# Designing a nanobody against a cyanobacterial PIN-domain protein

The target is a putative nucleic acid-binding protein with a PIN domain, from Cyanophyceae.

Target sequence: MSVKFLLDTNIISESIKLQPSDIFLAHFRQNLEESAIASVTWHELLYGLYRLPESRRKRTLSDYLTQVIQDKTLILPYCHAAAEWFAAERARLSALGRMPSYPDGQIAAIAKVHNLILVTRNVSDYADFDGLTIENWFV

Starting nanobody, numbered sequentially: QLQLVESGGGLVQAGGSMRLSCAASGSINYVYMGWHRQAPGKQRELVAAILYGYPVYDDSVKGRFTISRDNTKNTVYLQMNSLKVEDTAVYYCARGDYDDNSDKEYWGQGTQVTVSS

Computed backbone of the complex, before any changes:
């Protein structure tokens, strides 16, 4: 297994834009097959899909998610170890008045316990978590 | 306005190969481009598409057909191998400009592919 990266939801959202960043695309295409996504990210992507009215756009997005994203990435669960790590981090950050959202905390925890590089455009959302390596593929 | 012109169709024996081309009058960079087909008496169905830079295929053609593109020539190709009689159809090139405000679609005139046994 050669998974190196955990992609958050905004990374996948950028990949479906009409004119995405060229810098982003180079990173995405080079690294997608060494990437994972969190189960909560998969949840958010499917929710966004299922909300769309029936259309060719919805069918196109469905094909992309199933034939590209699901096929080429590993979908990682919010496991027992991730839950223990996030519980401690959430308590620490809450005491500092910096309570993270549950989805961000789950993504951070999955990246941490699998020793993955967390890829996001929103570096500040994850900056307070201890011991994460974070990359921004838009720079 | 944007035009899509298909070429390369014709008659071929089962088991044979054929390559379709779709020349676009404008840039095809990072838009939906796809091949659809319509057999007599049937609805138009997806064959293969390039979605956001990635190829996708209908299950009936996986392993036999390959979609590709040349962005410098604004051309999309469909390489069809191991052709079967059931692949007989009019093949249409399509472009979709999909975003939050638009489901604009553009279609070519179609090219006939006939697979004889």
């Amino acid at each position: 297994m050669s998974v190196k990266f955990l992609l958050d939801t905004n990374i996948i959202s950028e990949s479906i834009k009409l004119q995405p960043s060229d810098i982003f695309l180079a990173h995405f295409r080079q690294n997608l097959e060494e990437s994972a996504i969190a189960s909560v990210t998969w949840h958010e992507l499917l929710y966004g899909l299922y909300r769309l009215p029936e259309s060719r756009r919805k069918r196109t997005l469905s094909d992309y998610l199933t034939q590209v994203i699901q096929d080429k990435t590993l979908i990682l669960p919010y496991c027992h170890a991730a839950a223990e790590w996030f519980a401690a981090e959430r308590a620490r950050l809450s005491a500092l008045g910096r309570m993270p959202s549950y989805p961000d905390g789950q993504i951070a925890a999955i990246a941490k316990v699998h020793n993955l590089i967390l890829v996001t455009r929103n570096v500040s959302d994850y900056a307070d978590f201890d011991g994460l390596t974070i990359e921004n593929w838009f720079v | 306005q944007l035009q899509l012109v298909e070429s390369g169709g014709g008659l071929v024996q089962a088991g044979g190969s054929m390559r379709l081309s779709c020349a676009a009058s404008g840039s095809i960079n990072y838009v939906y481009m796809g091949w659809h087909r319509q057999a007599p008496g049937k609805q138009r169905e997806l064959v293969a598409a390039i979605l956001y830079g990635y190829p996708v295929y209908d299950d009936s053609v996986k392993g036999r057909f390959t979609i590709s593109r040349d962005n410098t020539k604004n051309t999309v190709y469909l390489q069809m191998n191991s052709l079967k009689v059931e692949d007989t159809a009019v093949y249409y090139c399509a472009r979709g400009d999909y975003d939050d405000n638009s489901d604009k679609e553009y279609w070519g005139q179609g090219t006939q592919v006939t697979v004889s046994s």

None of these binders has been made or tested, so all structures and binding effects are computed predictions.

## 1. L51F+Y57W

This pair of CDR2 substitutions is expected to reduce affinity sharply. In the starting design, our first parent, Leu51 rests against target Thr60, Asp63 and Tyr64, and the Tyr57 backbone hydrogen-bonds to target Gln67. The variant has no reliable modelled position on the target. Both new side chains are larger, so crowding is possible at either site.

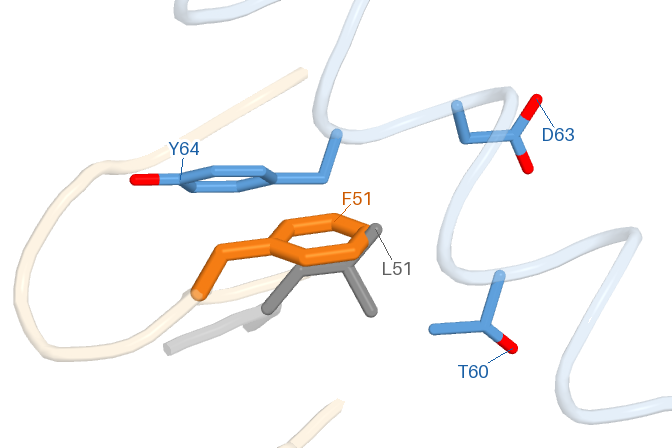
L51F beside target Thr60, Asp63 and Tyr64, with the old side chain gray, the new one orange and target residues blue. Here and below, any dashes link polar atoms that lie close in one sampled model; the text counts only contacts that most of the models share.

## 2. Y30R+Y54R

With Y30R in CDR1 and Y54R in CDR2, predicted affinity is much lower. The parent's Tyr30 touches target Leu25, while its Tyr54 lies against target Phe28, Leu32, Val68 and Lys72. The model cannot place the variant confidently. Arginine plausibly suits these largely hydrophobic surfaces poorly, especially beside a positively charged lysine.

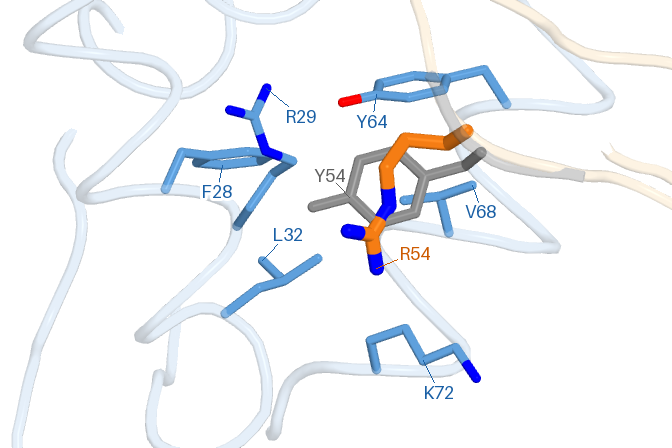
Y54R with target Phe28, Leu32, Val68 and Lys72.

## 3. Y52F+Y54S+Y98H

Replacing these three tyrosines has a strongly negative predicted effect. In the parent, Tyr52 in CDR2 meets target Ile16 and Tyr64, Tyr54 covers the patch around target Phe28, and Tyr98 in CDR3 contacts target Arg57 and Thr60. No dependable complex emerges. Lost packing surface may be responsible, but the three contributions cannot be separated.

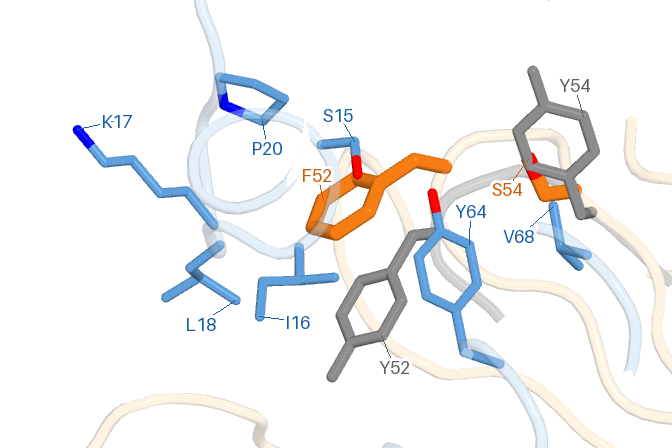
Y52F+Y54S with target Ile16, Leu18, Tyr64 and Val68.

## 4. Y52W+D99Q

Y52W in CDR2 with D99Q in CDR3 leaves predicted affinity essentially unchanged, and the parent stays. Binder Trp52 keeps target Ile16 and Tyr64, adds Ser15 and Thr60, and hydrogen-bonds to the Ile16 backbone. Binder Gln99 keeps target Leu18, adds Lys17, and trades a hydrogen bond with Arg57 for one with the Ile16 backbone. Losses elsewhere may offset the gains: binder Tyr30 leaves target Leu25, and binder Asp100 loses its salt bridge to target Arg57.

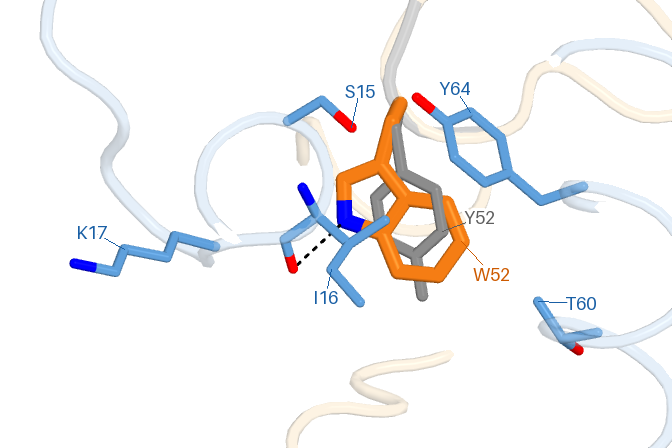
Y52W with target Ser15, Ile16, Thr60 and Tyr64.

## 5. Y54L+D99N

This variant is less likely to bind, by the model. It replaces the ring on the target's Phe28 patch and neutralizes binder Asp99, which touches target Leu18 and bonds through its backbone to target Arg57. The new contacts are uncertain. Leucine may cover the patch less well than a ring, although the lost charge could also matter.

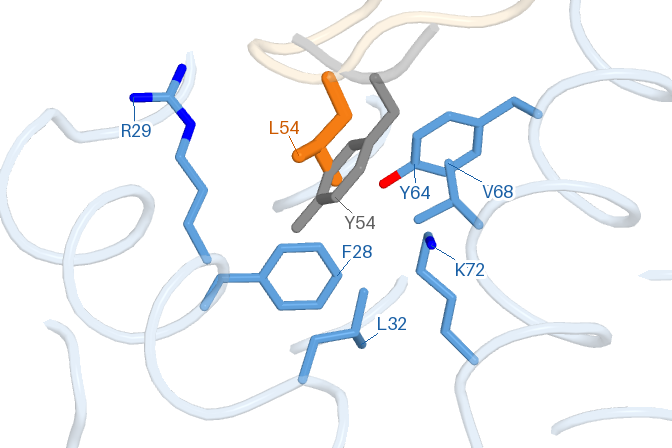
Y54L with target Phe28, Leu32, Tyr64 and Val68.

## 6. D99W+E105D

The CDR3 pair D99W+E105D comes out far behind in the prediction. The parent's Asp99 contacts target Leu18 and Arg57, and its Glu105 lies against target Arg56. The variant finds no trustworthy binding arrangement. Removing one acid and shortening another could weaken the match to these arginines.

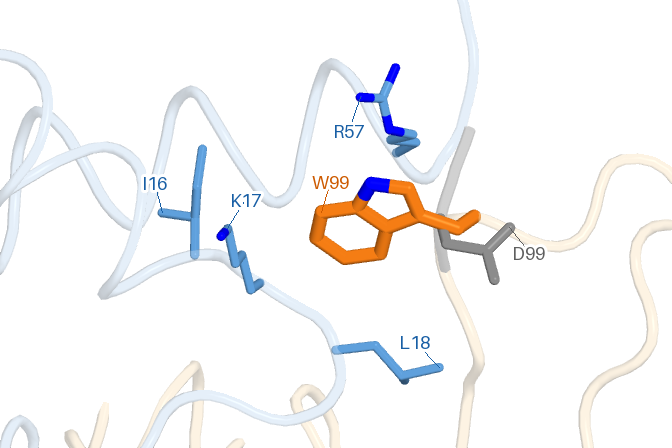
D99W with target Ile16, Lys17, Leu18 and Arg57.

## 7. L51H+D99W

Predicted affinity is much lower for L51H+D99W. A polar ring replaces the binder leucine that meets target Thr60, Asp63 and Tyr64, and a bulky indole replaces the aspartate near target Arg57. The binding geometry is unresolved. D99W now appears in two large setbacks, which casts suspicion on it without isolating it.

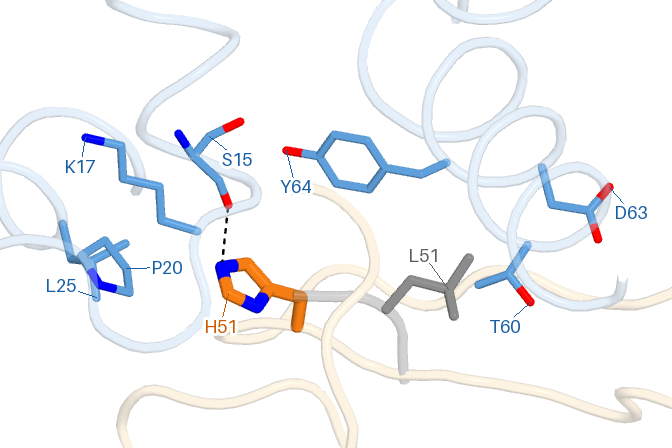
L51H with target Leu25, Thr60, Asp63 and Tyr64.

## 8. Y54F+K104G

Together, Y54F in CDR2 and K104G in CDR3 are expected to enhance affinity, and this variant becomes the parent. Binder Phe54 retains target Phe28, Leu32, Val68 and Lys72 and adds Tyr64. A ring without a hydroxyl may suit this mostly nonpolar patch better. Binder position 104 makes no persistent contact before or after, but glycine could alter the loop, so credit remains shared.

The predicted gain survives several losses: binder Leu51 leaves target Thr60, and the backbone hydrogen bonds from binder Tyr57 and Asp99 disappear.

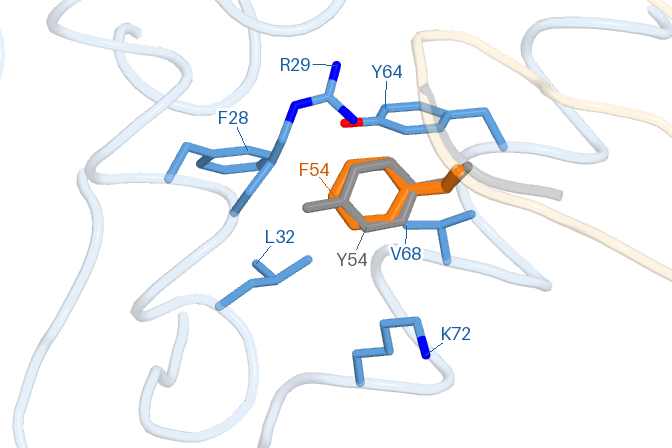
Y54F with target Phe28, Leu32, Tyr64 and Val68.

## 9. Y30H+Y52W

Y30H+Y52W comes out level with the new parent in the prediction and is not carried forward. Binder His30 does what Tyr30 now does, hydrogen-bonding to the target's Ser15 backbone and touching Pro20 and Leu25. Binder Trp52 keeps target Ile16, Thr60 and Tyr64, adding Leu61 and a bond to the Ile16 backbone. As in variant 4, tryptophan seems tolerated, but extra contacts need not mean a better prediction.

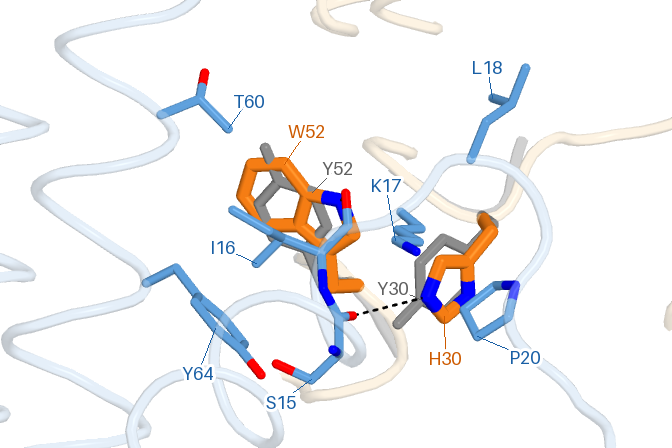
Y30H+Y52W with target Ser15, Ile16, Pro20 and Tyr64.

## 10. Y30L+F54Y

The predicted effect of Y30L+F54Y is negative. Binder Leu30 cannot form tyrosine's hydrogen bond to target Ser15; it also loses target Pro20 and only grazes Leu25 and Arg29. The restored binder Tyr54 stays on its patch but misses target Phe28. Either loss could explain the result.

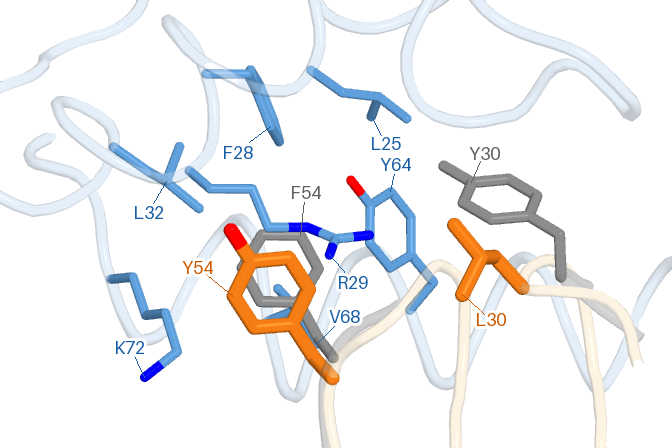
Y30L+F54Y with target Leu25, Phe28, Leu32 and Tyr64.

## 11. V31T+F54Y

Pairing V31T in CDR1 with F54Y is expected to reduce affinity. Binder Thr31 settles against target Leu18, which Val31 only brushed. However, binder Tyr54 lacks the contact with target Tyr64, and binder Tyr30 loses its bond to target Ser15. Both returns to tyrosine fall behind, which supports a preference for Phe54, though neither tests it alone.

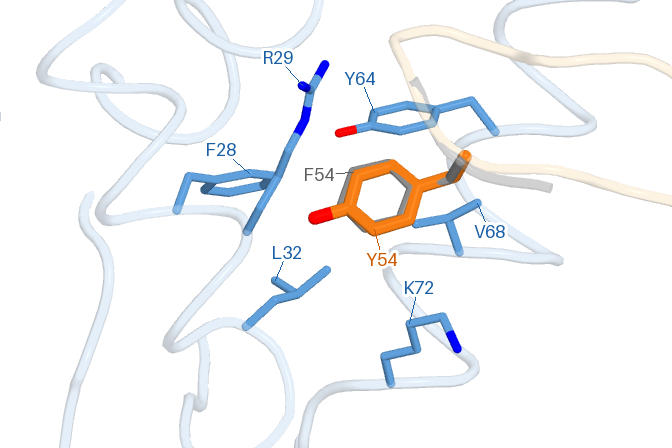
F54Y with target Phe28, Leu32, Tyr64 and Val68.

## 12. F54D+Y98P

By the model, F54D+Y98P is far less likely to bind. The binder loses one ring from the hydrophobic patch and another from target Arg56, Arg57 and Thr60, and no convincing complex results. Burying aspartate is generally costly, and proline restricts the backbone, so both substitutions are plausible causes.

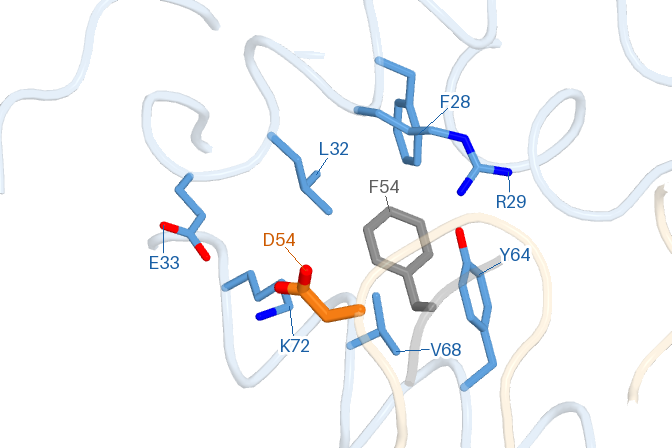
F54D, with the variant laid onto the parent's pose, near target Phe28, Leu32, Glu33 and Val68.

## 13. L51F+Y98N+E105A

This triple substitution gives much lower predicted affinity. In the parent, Leu51 touches target Asp63, Tyr98 lies along target Arg56, Arg57 and Thr60, and Glu105 forms a salt bridge with target Arg56. The variant's placement is unreliable. Alanine cannot keep that bridge and asparagine offers less surface, while the bulkier Phe51 may also contribute.

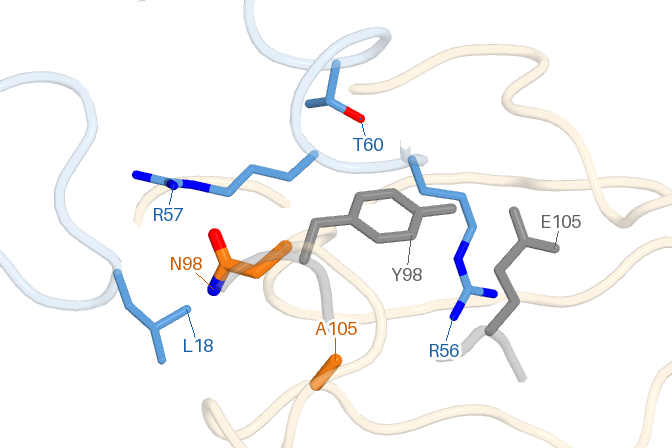
Y98N+E105A with target Leu18, Arg56, Arg57 and Thr60.

## 14. V56I+S102N

V56I in CDR2 with S102N in CDR3 comes out ahead in the prediction, and both pass into the next parent. Binder Ile56 contacts target Gln67 just as valine did, while binder position 102 has no lasting contact in either form. Binder Leu51 regains target Thr60. The larger isoleucine may improve the local fit, but the contacts do not show which substitution helps.

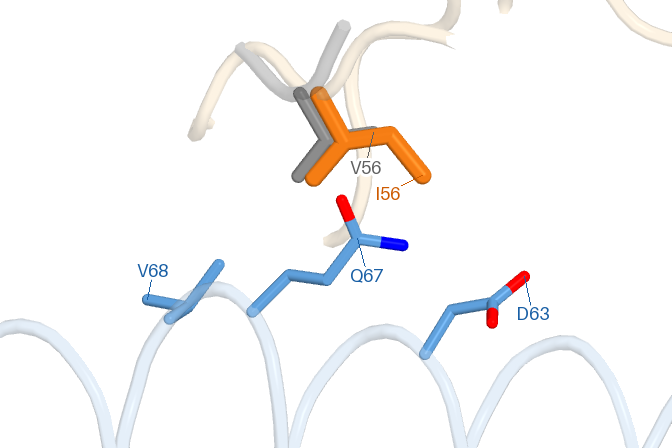
V56I with target Asp63, Gln67 and Val68.

## 15. N29D+V31F

The CDR1 pair N29D+V31F has a negative predicted effect. Binder Asp29 loses asparagine's faint contact with target Leu18, while binder Phe31 rests on that leucine as the parent's valine does. Binder Leu51 again leaves target Thr60. The larger ring gains no new partner here, and the small losses may account for the decline.

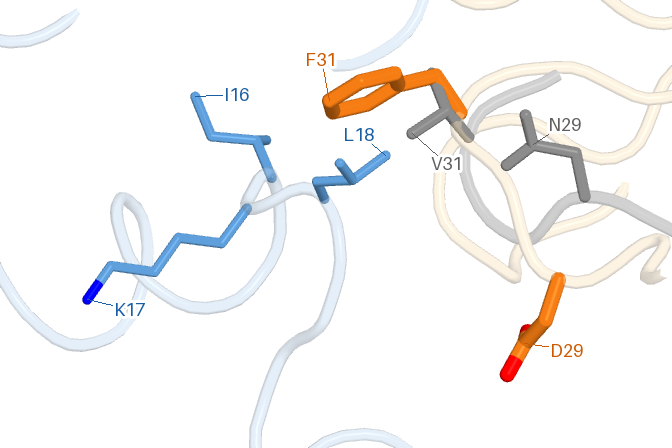
N29D+V31F with target Ile16, Lys17 and Leu18.

## 16. V31F+N101D

Combining V31F with N101D in CDR3 is expected to reduce affinity greatly. The parent's Val31 touches target Leu18, and its Asn101 has no stable partner on the target. The model settles on no reliable complex, so the contacts leave the size of this drop unexplained.

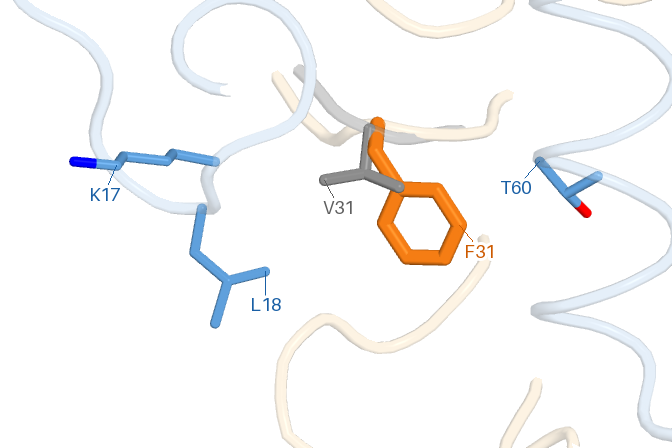
V31F with target Lys17, Leu18 and Thr60.

## 17. I28N+V31F+N101D

With I28N+V31F+N101D, predicted affinity is higher, and the variant becomes the parent. Where Val31 met target Leu18, binder Phe31 lies against target Arg56, Arg57 and Thr60. Binder Asn29 takes up target Leu18, and binder Tyr32 gains target Arg56 and Thr60. Meanwhile, binder Tyr30 releases target Ser15, Pro20 and Leu25.

Binder positions 28 and 101 make no steady contact before or after. Yet only I28N separates this variant from variant 16, so it is decisive in this background. It may let CDR1 rearrange so that the new ring reaches a more suitable surface.

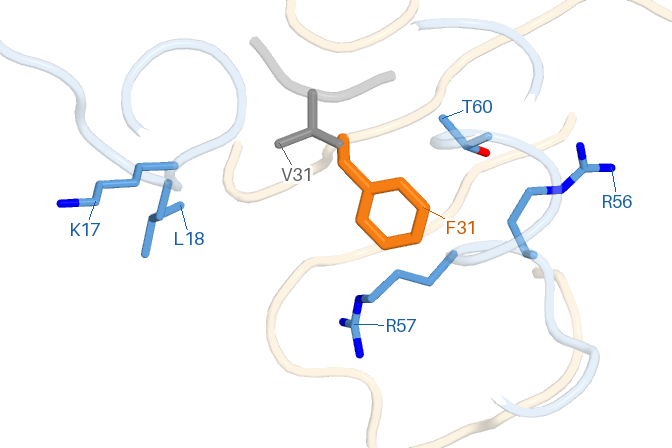
V31F with target Leu18, Arg56, Arg57 and Thr60.

## 18. Y52I+E105D

Y52I+E105D falls far behind the parent in the prediction. Binder Tyr52 spans target Ile16, Thr60 and Tyr64, and binder Glu105 forms salt bridges with target Arg56 and Arg59. The variant cannot be positioned with confidence. Isoleucine may fail to fill the ring's space, and aspartate may be too short to reach the arginines.

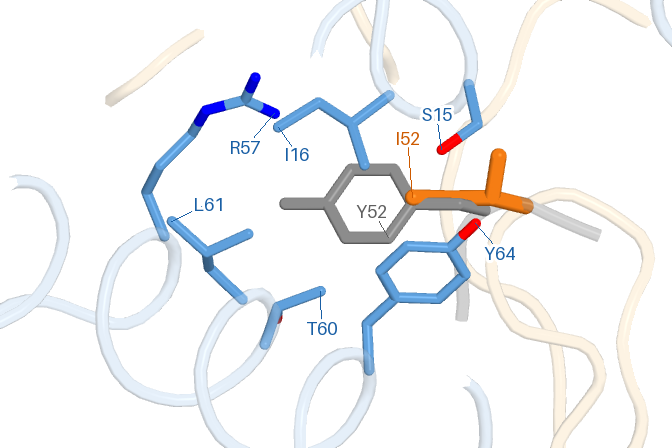
Y52I with target Ile16, Thr60, Leu61 and Tyr64.

## The best design

Variant 17 is the best overall, carrying I28N+V31F+Y54F+V56I+N101D+S102N+K104G. Its predicted affinity is much higher than the starting design's, and its interface is modelled with confidence.

Final sequence: QLQLVESGGGLVQAGGSMRLSCAASGSNNYFYMGWHRQAPGKQRELVAAILYGFPIYDDSVKGRFTISRDNTKNTVYLQMNSLKVEDTAVYYCARGDYDDDNDGEYWGQGTQVTVSS

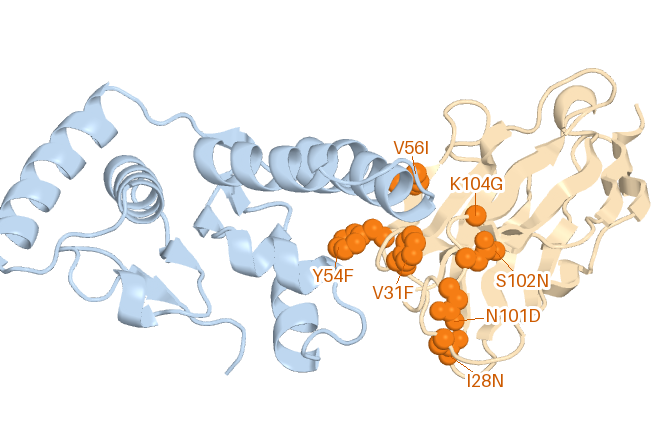
The whole final complex, with the target pale blue, the binder pale orange and side chains that differ from the start as orange spheres.

## What this target wants from a binder

The predictions favor aromatic and hydrophobic side chains in CDR2. Binder position 54 does best with phenylalanine, which covers target Phe28, Arg29, Leu32, Tyr64 and Val68. Position 52 accepts tyrosine or tryptophan against target Ile16, Thr60 and Tyr64. Beside them, binder Leu51 meets target Thr60, Asp63 and Tyr64, binder Ile56 meets target Gln67, and the binder's Gly53 backbone hydrogen-bonds to target Arg29.

On the target's arginine-rich helix, the model favors rings and a long acidic side chain. Binder Phe31 and Tyr32 lie against target Arg56 and Thr60, while binder Glu105 pairs with target Arg56 and Arg59. Phe31 comes out ahead only when Asn28 accompanies it. At the target's Lys17–Leu18 loop, binder Asn29 and Tyr98 supply packing, and Tyr98 also hydrogen-bonds to the backbones of target Ile16 and Lys17.

The predictions disfavor variants with charged or nonaromatic residues at binder position 54, rings at 51, isoleucine at 52, tryptophan at 99, a replaced Tyr98 or a shortened Glu105. All of these were tried alongside other substitutions, so each warning is an inference, strongest where different combinations agree.